The starting design is an antibody Fv set against a largely helical site on a DUF479 domain-containing protein from a Bacteroidota bacterium.

Target: MNFLAHLYLSCEEEELMIGNFIADSVKGRAFLNFSAGIRRGILLHRAIDHFTDQHSVTRTSVSRLRPAYGKYSGVIIDIFYDHFLAAGWSRFSEQPLADFSSSVQAVLVRYRPIMPLRSQQFLEYMIRKNIPMPYATLQGIEEVLYGMSRRAKFENRMYAAVKELNAHYRDFGLEFELFFPELCRFAEQKKSELAKQ

Starting design: VH: QVQLVQSGAEVKKPGASVKVSCKASGFTGRFSEIHWVRQAPGQRLEWMGWIWLRSTFPIYDAKFQGRVTITRDTSASTAYMELSSLRSEDTAVYYCARNNVTINGLDVWGQGTLVTVSS VL: DIVMTQSPDSLAVSLGERATINCKSSQSLYSSAEGKNVLAWYQQKPGQPPKLLIYWASNRASGVPDRFSGSGSGTDFTLTISSLQAEDVAVYYCKQSASLVTFGGGTKVEIK

Here is the predicted structure of the unmutated complex.
């Protein structure tokens, strides 16, 4: 999953959310340098990504993109699923997406001084682009994919992937609807397990 | 503790609709799931669908798609199941049940609602 | 669609003896994403709603006596009642929730 789903699943505790937000910038055992709450957030992020990558439904979505997008197919599907979460947000939250976005940004800004440099740079990007608000539209998804395409280490065509979202919109939407409730159950189970440690 | 209380028995004619309520108490999680399961006399349990009590995200079994509507009223902590175009084969006890997401199991059940469809 | 098949349809067992109920799925119930077999067992007595006995194939639910145990993986699962008691007369259902939800056809357990 991409940033919206990760934040949505971790937003009940500030340090859990911070750990989840910075996880991609924290390699291996470096997570031991953080507070217990932030460590749980890092571990939760890794578990959510592993669950997503191993799920049969997400594999179906990824396989649809693999001929054209190869190794980027997984990250593209993560963005597509965040689109369905944002576009259908009122189905998943009583709080408007704009209010959720504002509350999350306030927490992230307050914790900025303890973040790795890459996470601080990404936070600046999120504020500038008002992420996750753009995820709700095809135009916003196109802009996100363009930004990712420019940041990727290898040559890729991720900026073109919005055409696939549009062409197979119903299929991707149905796959998200099957997958996302299972992810929510898993995240609740994992948070409970981590709280015991 | 967690309880589910269902609306009372109903008698309906073929072609009518029925709407069964399921009031939940003691639920505290964001992802409180209410499932609907029916059982015709002497028959197996038959899953119909589920919804999050705090959202509008229903999931249906394919055989009920198009006839079942599962909804909720979050302020009343109540889920609803509506079955349309009733037939005599829809005569059953209709249960709501909570899925405990920590164990992924239906661990709390309503008392059941008998729906009788007869001409 | 995952098909769930229980056997036998009915079973008569003497008090204190072992009862064994089998459940087979048309597809594996092992979720590599969860690392678990997503199968549960339920007990239903006449005029009552079902009661959860076993979750994740082998975990007893709270308050369930030790004589109930679940085993199996993949497509083949077993509920065992090690020493049948009078109050264990019921219909037993397996349930998969790996892909939506499907109940088995049930197994009626009676005293011989």
């Amino acid at each position: 999953m991409n940033f919206l789903a990760h934040l949505y699943l971790s937003c009940e505790e500030e340090e859990l959310m911070i750990g989840n937000f910075i996880a991609d910038s924290v390699k291996g055992r470096a997570f031991l340098n953080f507070s217990a709450g932030i460590r749980r957030g890092i571990l939760l992020h890794r578990a959510i990504d592993h669950f997503t990558d191993q799920h049969s439904v997400t594999r179906t979505s990824v396989s649809r993109l693999r001929p054209a997008y190869g190794k980027y197919s997984g990250v593209i599907i993560d963005i597509f699923y965040d689109h369905f979460l944002a576009a259908g947000w009122s189905r998943f939250s009583e709080q408007p997406l704009a209010d959720f976005s504002s509350s999350v940004q306030a927490v992230l800004v307050r914790y900025r001084p303890i973040m790795p440099l890459r996470s601080q740079q990404f936070l600046e990007y999120m504020i500038r682009k008002n992420i996750p608000m753009p995820y709700a539209t095809l135009q916003g998804i196109e802009e996100v994919l363009y930004g990712m395409s420019r940041r990727a280490k290898f040559e890729n065509r991720m900026y073109a992937a919005v055409k696939e979202l549009n062409a197979h919109y119903r299929d991707f939407g149905l796959e998200f609807e099957l997958f996302f409730p299972e992810l929510c159950r898993f995240a609740e189970q994992k948070k409970s397990e981590l709280a015991k440690q | 503790q967690v309880q589910l209380v269902q609306s009372g028995a109903e008698v309906k004619k073929p072609g009518a609709s029925v709407k069964v309520s399921c009031k939940a108490s003691g639920f505290t999680g964001r992802f409180s799931e209410i499932h609907w399961v029916r059982q015709a006399p002497g028959q197996r349990l038959e899953w119909m669908g589920w919804i999050w009590l705090r959202s509008t995200f229903p999931i249906y079994d394919a055989k009920f798609q198009g006839r079942v509507t599962i909804t909720r009223d979050t302020s009343a902590s109540t889920a609803y199941m509506e079955l349309s175009s009733l037939r005599s084969e829809d005569t059953a006890v209709y249960y709501c049940a909570r899925n405990n997401v920590t164990i992924n199991g239906l661990d709390v059940w309503g008392q059941g609602t008998l729906v009788t469809v007869s001409s | 669609d995952i098909v769930m098949t229980q056997s036998p349809d009915s079973l008569a067992v003497s008090l204190g003896e072992r009862a064994t109920i089998n459940c087979k799925s048309s597809q594996s119930l092992y979720s590599s994403a969860e690392g678990k077999n997503v199968l549960a067992w339920y007990q239903q007595k006449p005029g009552q709603p079902p009661k959860l006995l076993i979750y994740w194939a082998s975990n007893r639910a709270s308050g369930v006596p030790d004589r109930f145990s679940g085993s199996g993986s993949g497509t083949d699962f077993t509920l065992t009642i090690s020493s049948l008691q009078a109050e264990d007369v019921a219909v037993y259902y397996c349930k998969q929730s790996a892909s939506l939800v499907t109940f088995g056809g049930g197994t009626k357990v009676e005293i011989k």

All structures are computed, and every reported effect rests on a model's scoring of the interface, with nothing measured. Numbering is sequential along each chain. Binder residues are marked VH or VL; unmarked residues are the target's.

CDR-H1 lies across Tyr8, Leu9 and Glu12 and reaches the helix bearing Pro181, Cys184, Arg185 and Glu188. CDR-H2 meets this helix and Arg91 and Phe92. In CDR-H3, VH Val101 rests against Arg185 and Glu188, its backbone hydrogen-bonding to Gln189. CDR-L1 faces Phe51, Gln54 and His55.

## Mutant 1

What does VH p.Gly29Ser do in CDR-H1?

Prediction: The calculated effect is neutral. Glycine has no steady target contact and serine only grazes Glu188, apparently too little to matter.

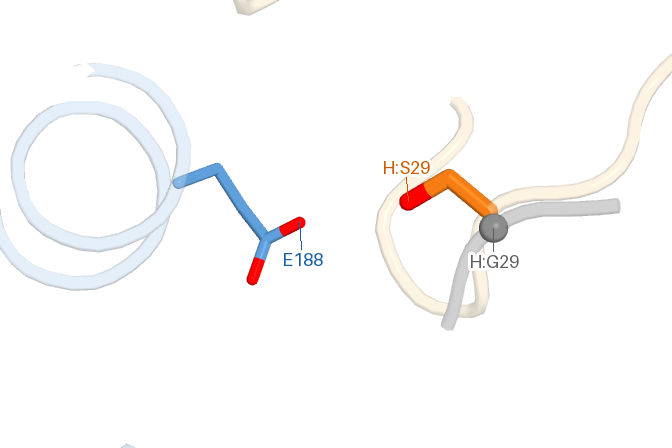
VH p.Gly29Ser near Glu188, with the old side chain gray, the new one orange and target residues blue. These views use one predicted model apiece and draw its polar contacts as dashes; the discussion ignores those that don't recur across predictions.

## Mutant 2

How does VH p.Thr102Arg fare in CDR-H3?

Prediction: It scores about level with the start. Threonine brushes Gln189, whereas arginine lies against Ser192, and VH Ser55 gains contact with Phe92. The added contacts bring no clear advantage.

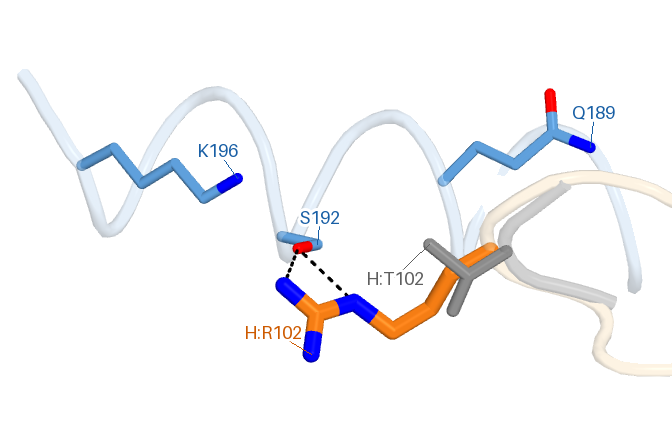
VH p.Thr102Arg with Gln189, Ser192 and Lys196.

## Mutant 3

What follows from VL p.Ala98Leu in CDR-L3?

Prediction: The mutant is a poorer predicted binder. Both side chains only skim Glu182, and a hydrogen bond appears between VH Thr74 and Glu94. These contacts do not explain the decline.

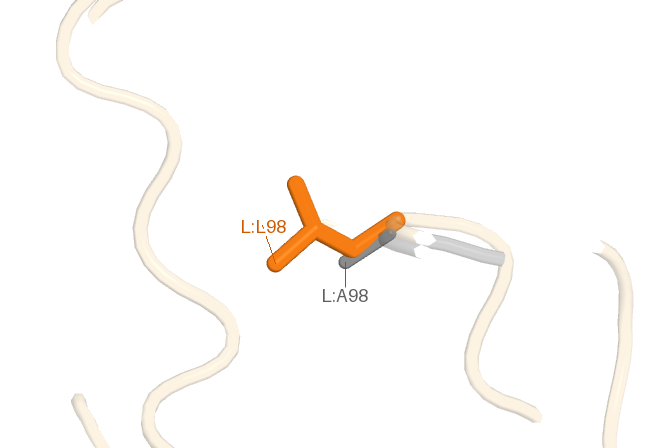
VL p.Ala98Leu, with no target residue close enough to be drawn.

## Mutant 4

What is the effect of VH p.Trp50Gln in CDR-H2?

Prediction: The calculation strongly disfavors it. Tryptophan rests on Pro181, but with glutamine the complex cannot be placed reliably. Proline rings stack well against aromatic faces, which a flexible amide probably cannot replace.

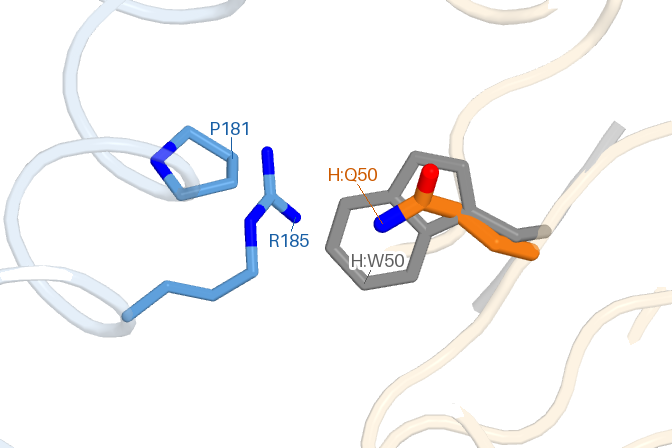
VH p.Trp50Gln with Pro181 and Arg185.

## Mutant 5

How does VH p.Phe31Leu compare in CDR-H1?

Prediction: It is far inferior by the score. Phenylalanine nestles among Tyr8, Leu9, Cys184 and Glu188, while leucine leaves the binding mode uncertain. Hydrophobicity alone seems insufficient; a flat ring may fit better.

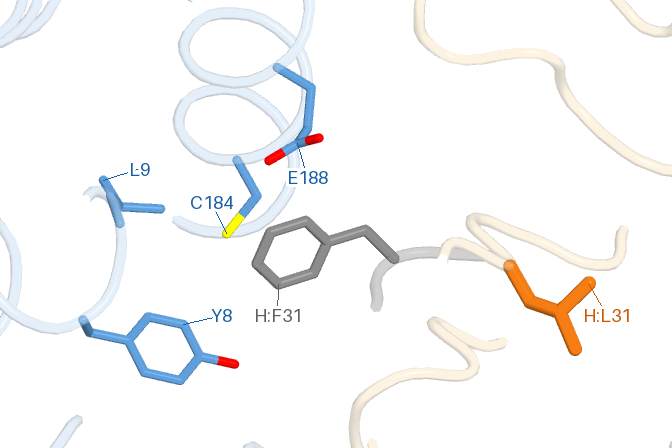
VH p.Phe31Leu laid onto the earlier design's pose, with Tyr8, Leu9, Cys184 and Glu188.

## Mutant 6

What happens with VL p.Ser32Tyr in CDR-L1?

Prediction: The predicted effect is strongly negative. Serine lightly meets Gln54, and tyrosine yields no dependable model of the complex. There may be too little room for a large ring.

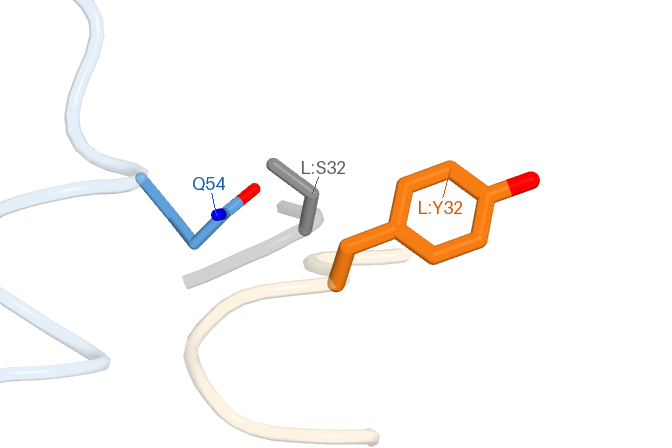
VL p.Ser32Tyr beside Gln54.

## Mutant 7

Where does VH p.Trp52Arg in CDR-H2 rank?

Prediction: It is a much poorer predicted binder. Tryptophan covers Phe92, Pro181 and Cys184; with arginine, no trustworthy arrangement emerges. This nonpolar patch probably suits a broad ring better than a charge.

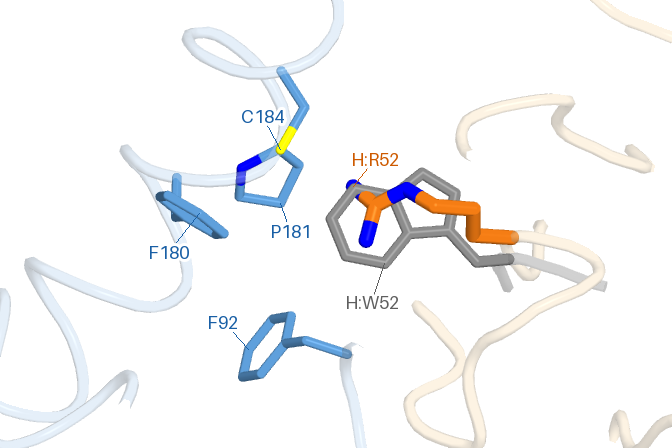
VH p.Trp52Arg with Phe92, Phe180, Pro181 and Cys184.

## Mutant 8

What does VH p.Thr102Leu do in CDR-H3?

Prediction: It is favored by the calculation and becomes the running best. Threonine brushes only Gln189, while leucine lightly spans Glu188, Gln189 and Ser192, perhaps covering their nonpolar carbons. VH Ser55 gains contact with Phe92, but it also does so in the neutral arginine mutant, so that is an unlikely explanation.

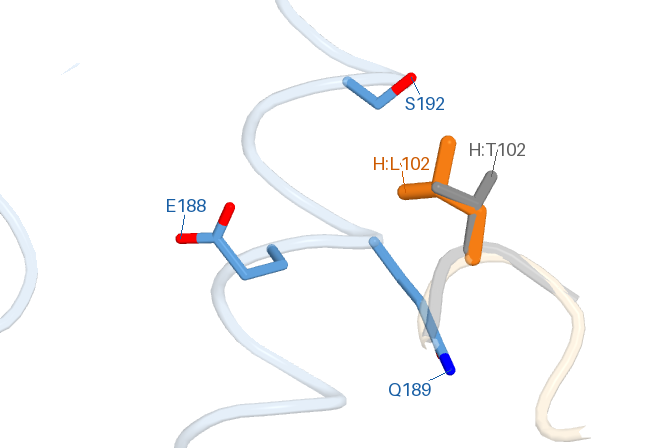
VH p.Thr102Leu with Glu188, Gln189 and Ser192.

## Mutant 9

How does the running best respond to VH p.Phe31His?

Prediction: The mutation is predicted to be highly deleterious. Phenylalanine touches Tyr8, Leu9, Cys184 and Glu188, whereas histidine leaves the model unsure where the Fv sits. In this background, a smaller, more polar ring seems an inadequate substitute.

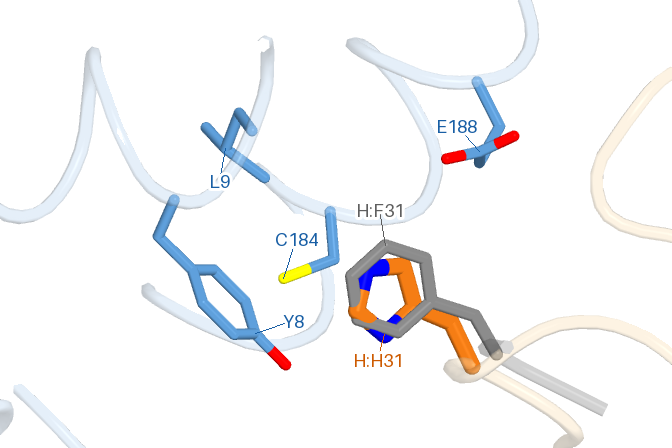
VH p.Phe31His with Tyr8, Leu9, Cys184 and Glu188.

## Mutant 10

What comes of VL p.Glu34Gln in CDR-L1?

Prediction: The predicted effect is positive, and the mutation joins VH Leu102 in the running best. Glutamate lies against Phe51 but close to the similarly charged Glu182. Glutamine keeps the Phe51 contact without the charge, likely relieving repulsion.

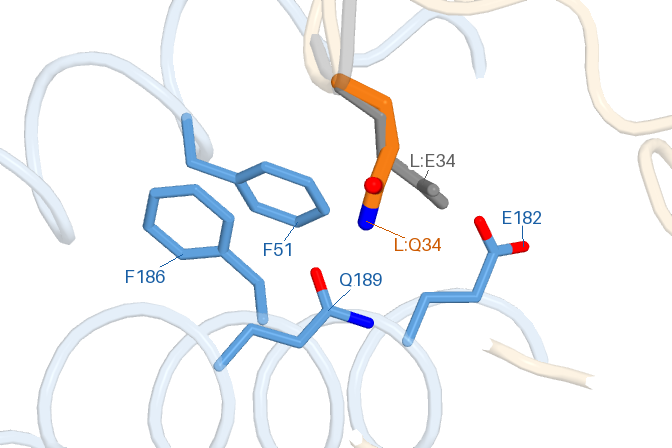
VL p.Glu34Gln with Phe51, Glu182, Phe186 and Gln189.

## Mutant 11

How does VH p.Ser55Ala + p.Asn99Leu fare, in CDR-H2 and CDR-H3?

Prediction: The pair is superior by the score, and both are carried forward. Alanine, like serine, just reaches Arg91 and Phe92. Leucine settles against Arg185, which asparagine only grazes, plausibly along its hydrocarbon stem. VH Trp52 adds Phe180, while VH Glu33 loses its packing against Arg185 but keeps the salt bridge. Neither mutation can be credited separately.

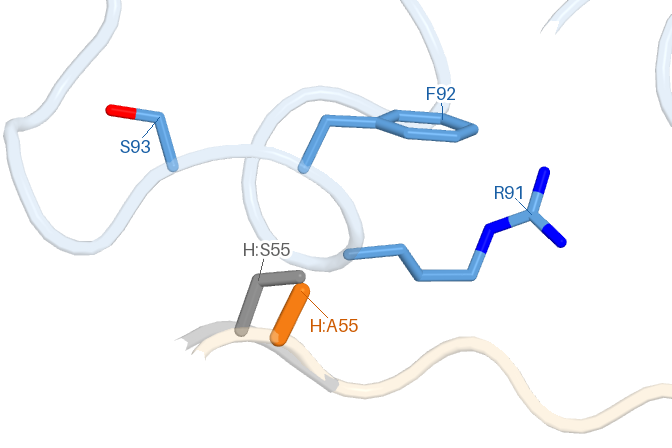
VH p.Ser55Ala with Arg91, Phe92 and Ser93.

## Mutant 12

What does VH p.Asn104Asp do in CDR-H3?

Prediction: It is disfavored by the calculation. Both residues make only glancing contact with Arg185 and Gln189. An acid near arginine might look attractive, but no salt bridge appears, and the contacts leave the drop unexplained.

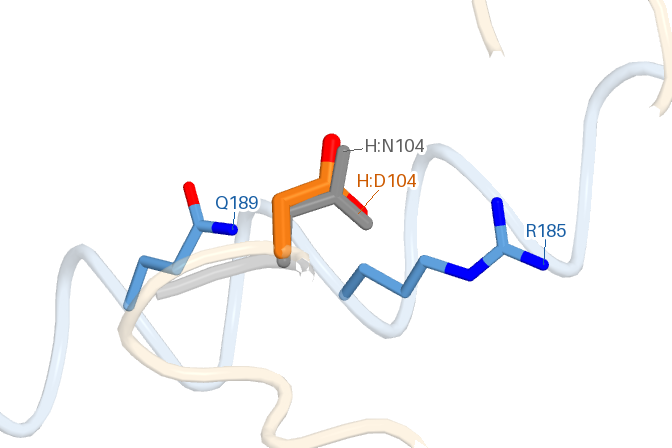
VH p.Asn104Asp with Arg185 and Gln189.

## Mutant 13

What is the effect of VH p.Glu33Thr + p.Trp52Tyr, in CDR-H1 and CDR-H2?

Prediction: The mutant is far inferior by the score. In the running best, glutamate pairs with Arg185 and tryptophan covers Phe92, Phe180, Pro181 and Cys184; the mutant has no reliable placement. The lost charge, the smaller ring or both could be responsible.

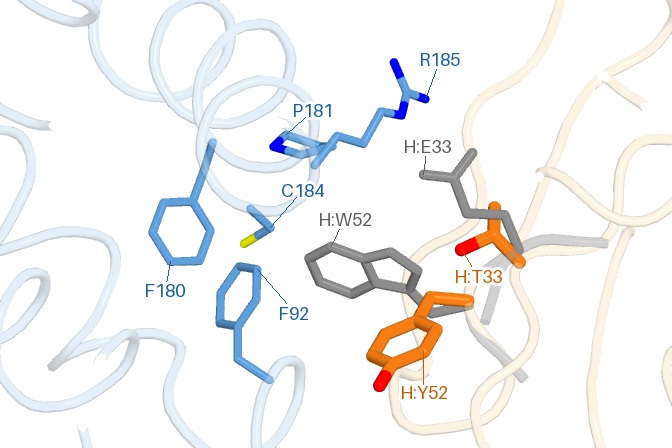
VH p.Glu33Thr + p.Trp52Tyr laid onto the earlier design's pose, with Phe92, Phe180, Pro181, Cys184 and Arg185.

## Mutant 14

What follows from VH p.Arg30Ala in CDR-H1?

Prediction: It is predicted to be strongly deleterious. Arginine forms a salt bridge with Glu12 and a hydrogen bond to the Tyr8 backbone, while alanine holds no steady contact. VH Phe31 also loses Leu9, and VL Ser32 loses a hydrogen bond it makes to the Gln54 backbone in the running best, though VH Glu33 regains packing against Arg185. Arginine's anchoring seems to outweigh any repulsion from nearby Lys191.

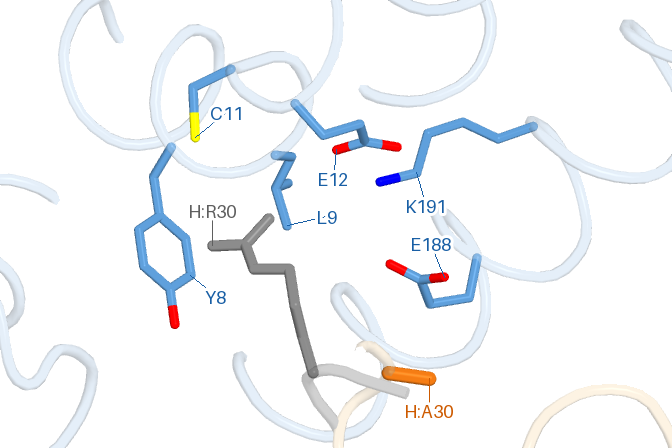
VH p.Arg30Ala with Tyr8, Leu9, Cys11, Glu12, Glu188 and Lys191.

## Mutant 15

How does VL p.Ser32Ala compare in CDR-L1?

Prediction: It is predicted to be neutral and is not kept. Serine's hydrogen bond to the Gln54 backbone gives way to a faint contact. Taken with the tyrosine mutant, this suggests that small size matters more than the hydroxyl.

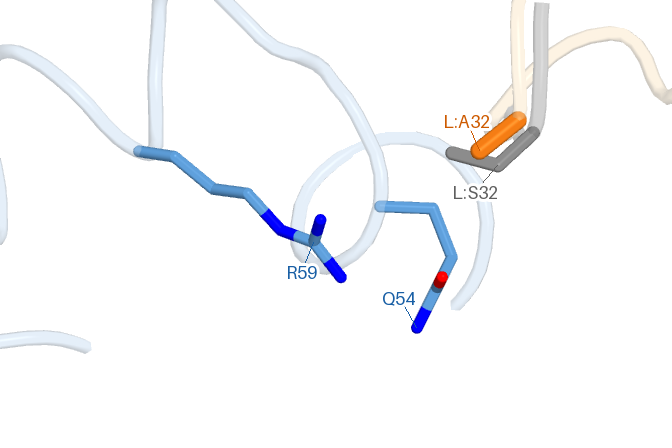
VL p.Ser32Ala with Gln54 and Arg59.

## Mutant 16

What happens with VH p.Phe31His + VL p.Gln34Phe?

Prediction: The calculation finds little difference, so the running best stands. Histidine keeps Tyr8 and Cys184 and hydrogen-bonds to Tyr8, but gives up Leu9 and Glu188. VH Arg30 is no longer close to Lys191. The VL phenylalanine lies against Phe51, Glu182 and Phe186, where glutamine by now only skims Phe51, Phe186 and Gln189. That packing may offset histidine's earlier cost, but the background has also changed since Mutant 9.

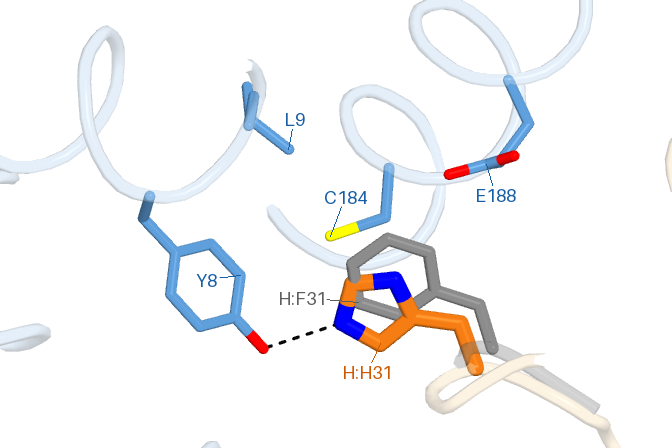
VH p.Phe31His with Tyr8, Leu9, Cys184 and Glu188.

## Mutant 17

Where does VH p.Glu33Ser + p.Phe57Gly, in CDR-H1 and CDR-H2, rank?

Prediction: It is a far poorer predicted binder. The mutations remove the acid paired with Arg185 and the ring lying against Phe92, Glu177 and Pro181, and no credible complex is modelled. Their separate costs are unknown.

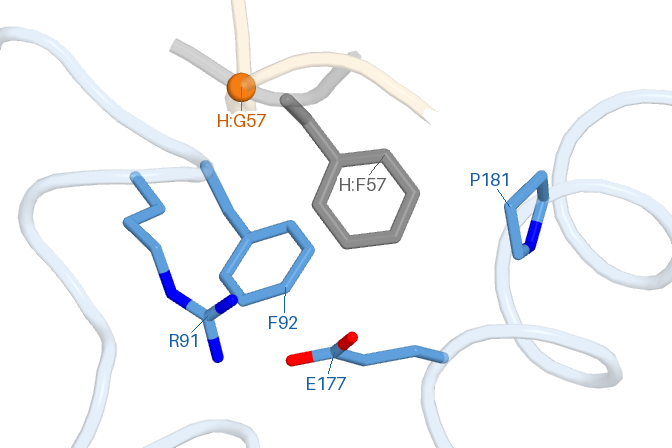
VH p.Phe57Gly laid onto the earlier design's pose, with Arg91, Phe92, Glu177 and Pro181.

## The resulting design

The overall best is Mutant 11, carrying VH p.Ser55Ala + p.Asn99Leu + p.Thr102Leu and VL p.Glu34Gln. It is far superior to the start by the score, and its interface is confidently predicted.

Final design: VH: QVQLVQSGAEVKKPGASVKVSCKASGFTGRFSEIHWVRQAPGQRLEWMGWIWLRATFPIYDAKFQGRVTITRDTSASTAYMELSSLRSEDTAVYYCARLNVLINGLDVWGQGTLVTVSS VL: DIVMTQSPDSLAVSLGERATINCKSSQSLYSSAQGKNVLAWYQQKPGQPPKLLIYWASNRASGVPDRFSGSGSGTDFTLTISSLQAEDVAVYYCKQSASLVTFGGGTKVEIK

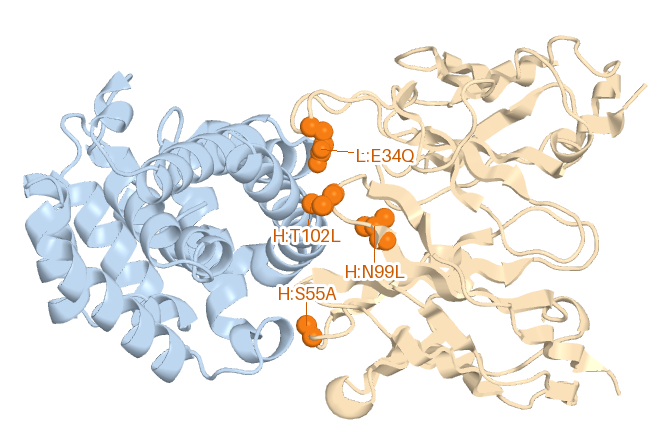
The whole final complex, with the target pale blue, the binder pale orange and side chains that differ from the start as orange spheres.

The predictions favor an aromatic core: VH Trp50 on Pro181, VH Trp52 over Phe92, Phe180, Pro181 and Cys184, and VH Phe31 between Tyr8, Leu9 and Cys184, with histidine tolerated there in only one combination. They also favor VH Arg30 reaching Glu12 and the Tyr8 backbone. VH Phe57 and the VH Glu33 salt bridge to Arg185 look worth keeping, although each is changed only alongside another mutation.

Around that core, they favor leucine at VH 102, uncharged glutamine at VL 34 near Glu182, and a small residue at VL 32. VH Ala55 and VH Leu99 are supported as a pair. By these calculations, a design should avoid stripping out the core rings or the anchoring arginine, adding bulk at VL 32 or VL 98, and placing an acid at VL 34 or VH 104.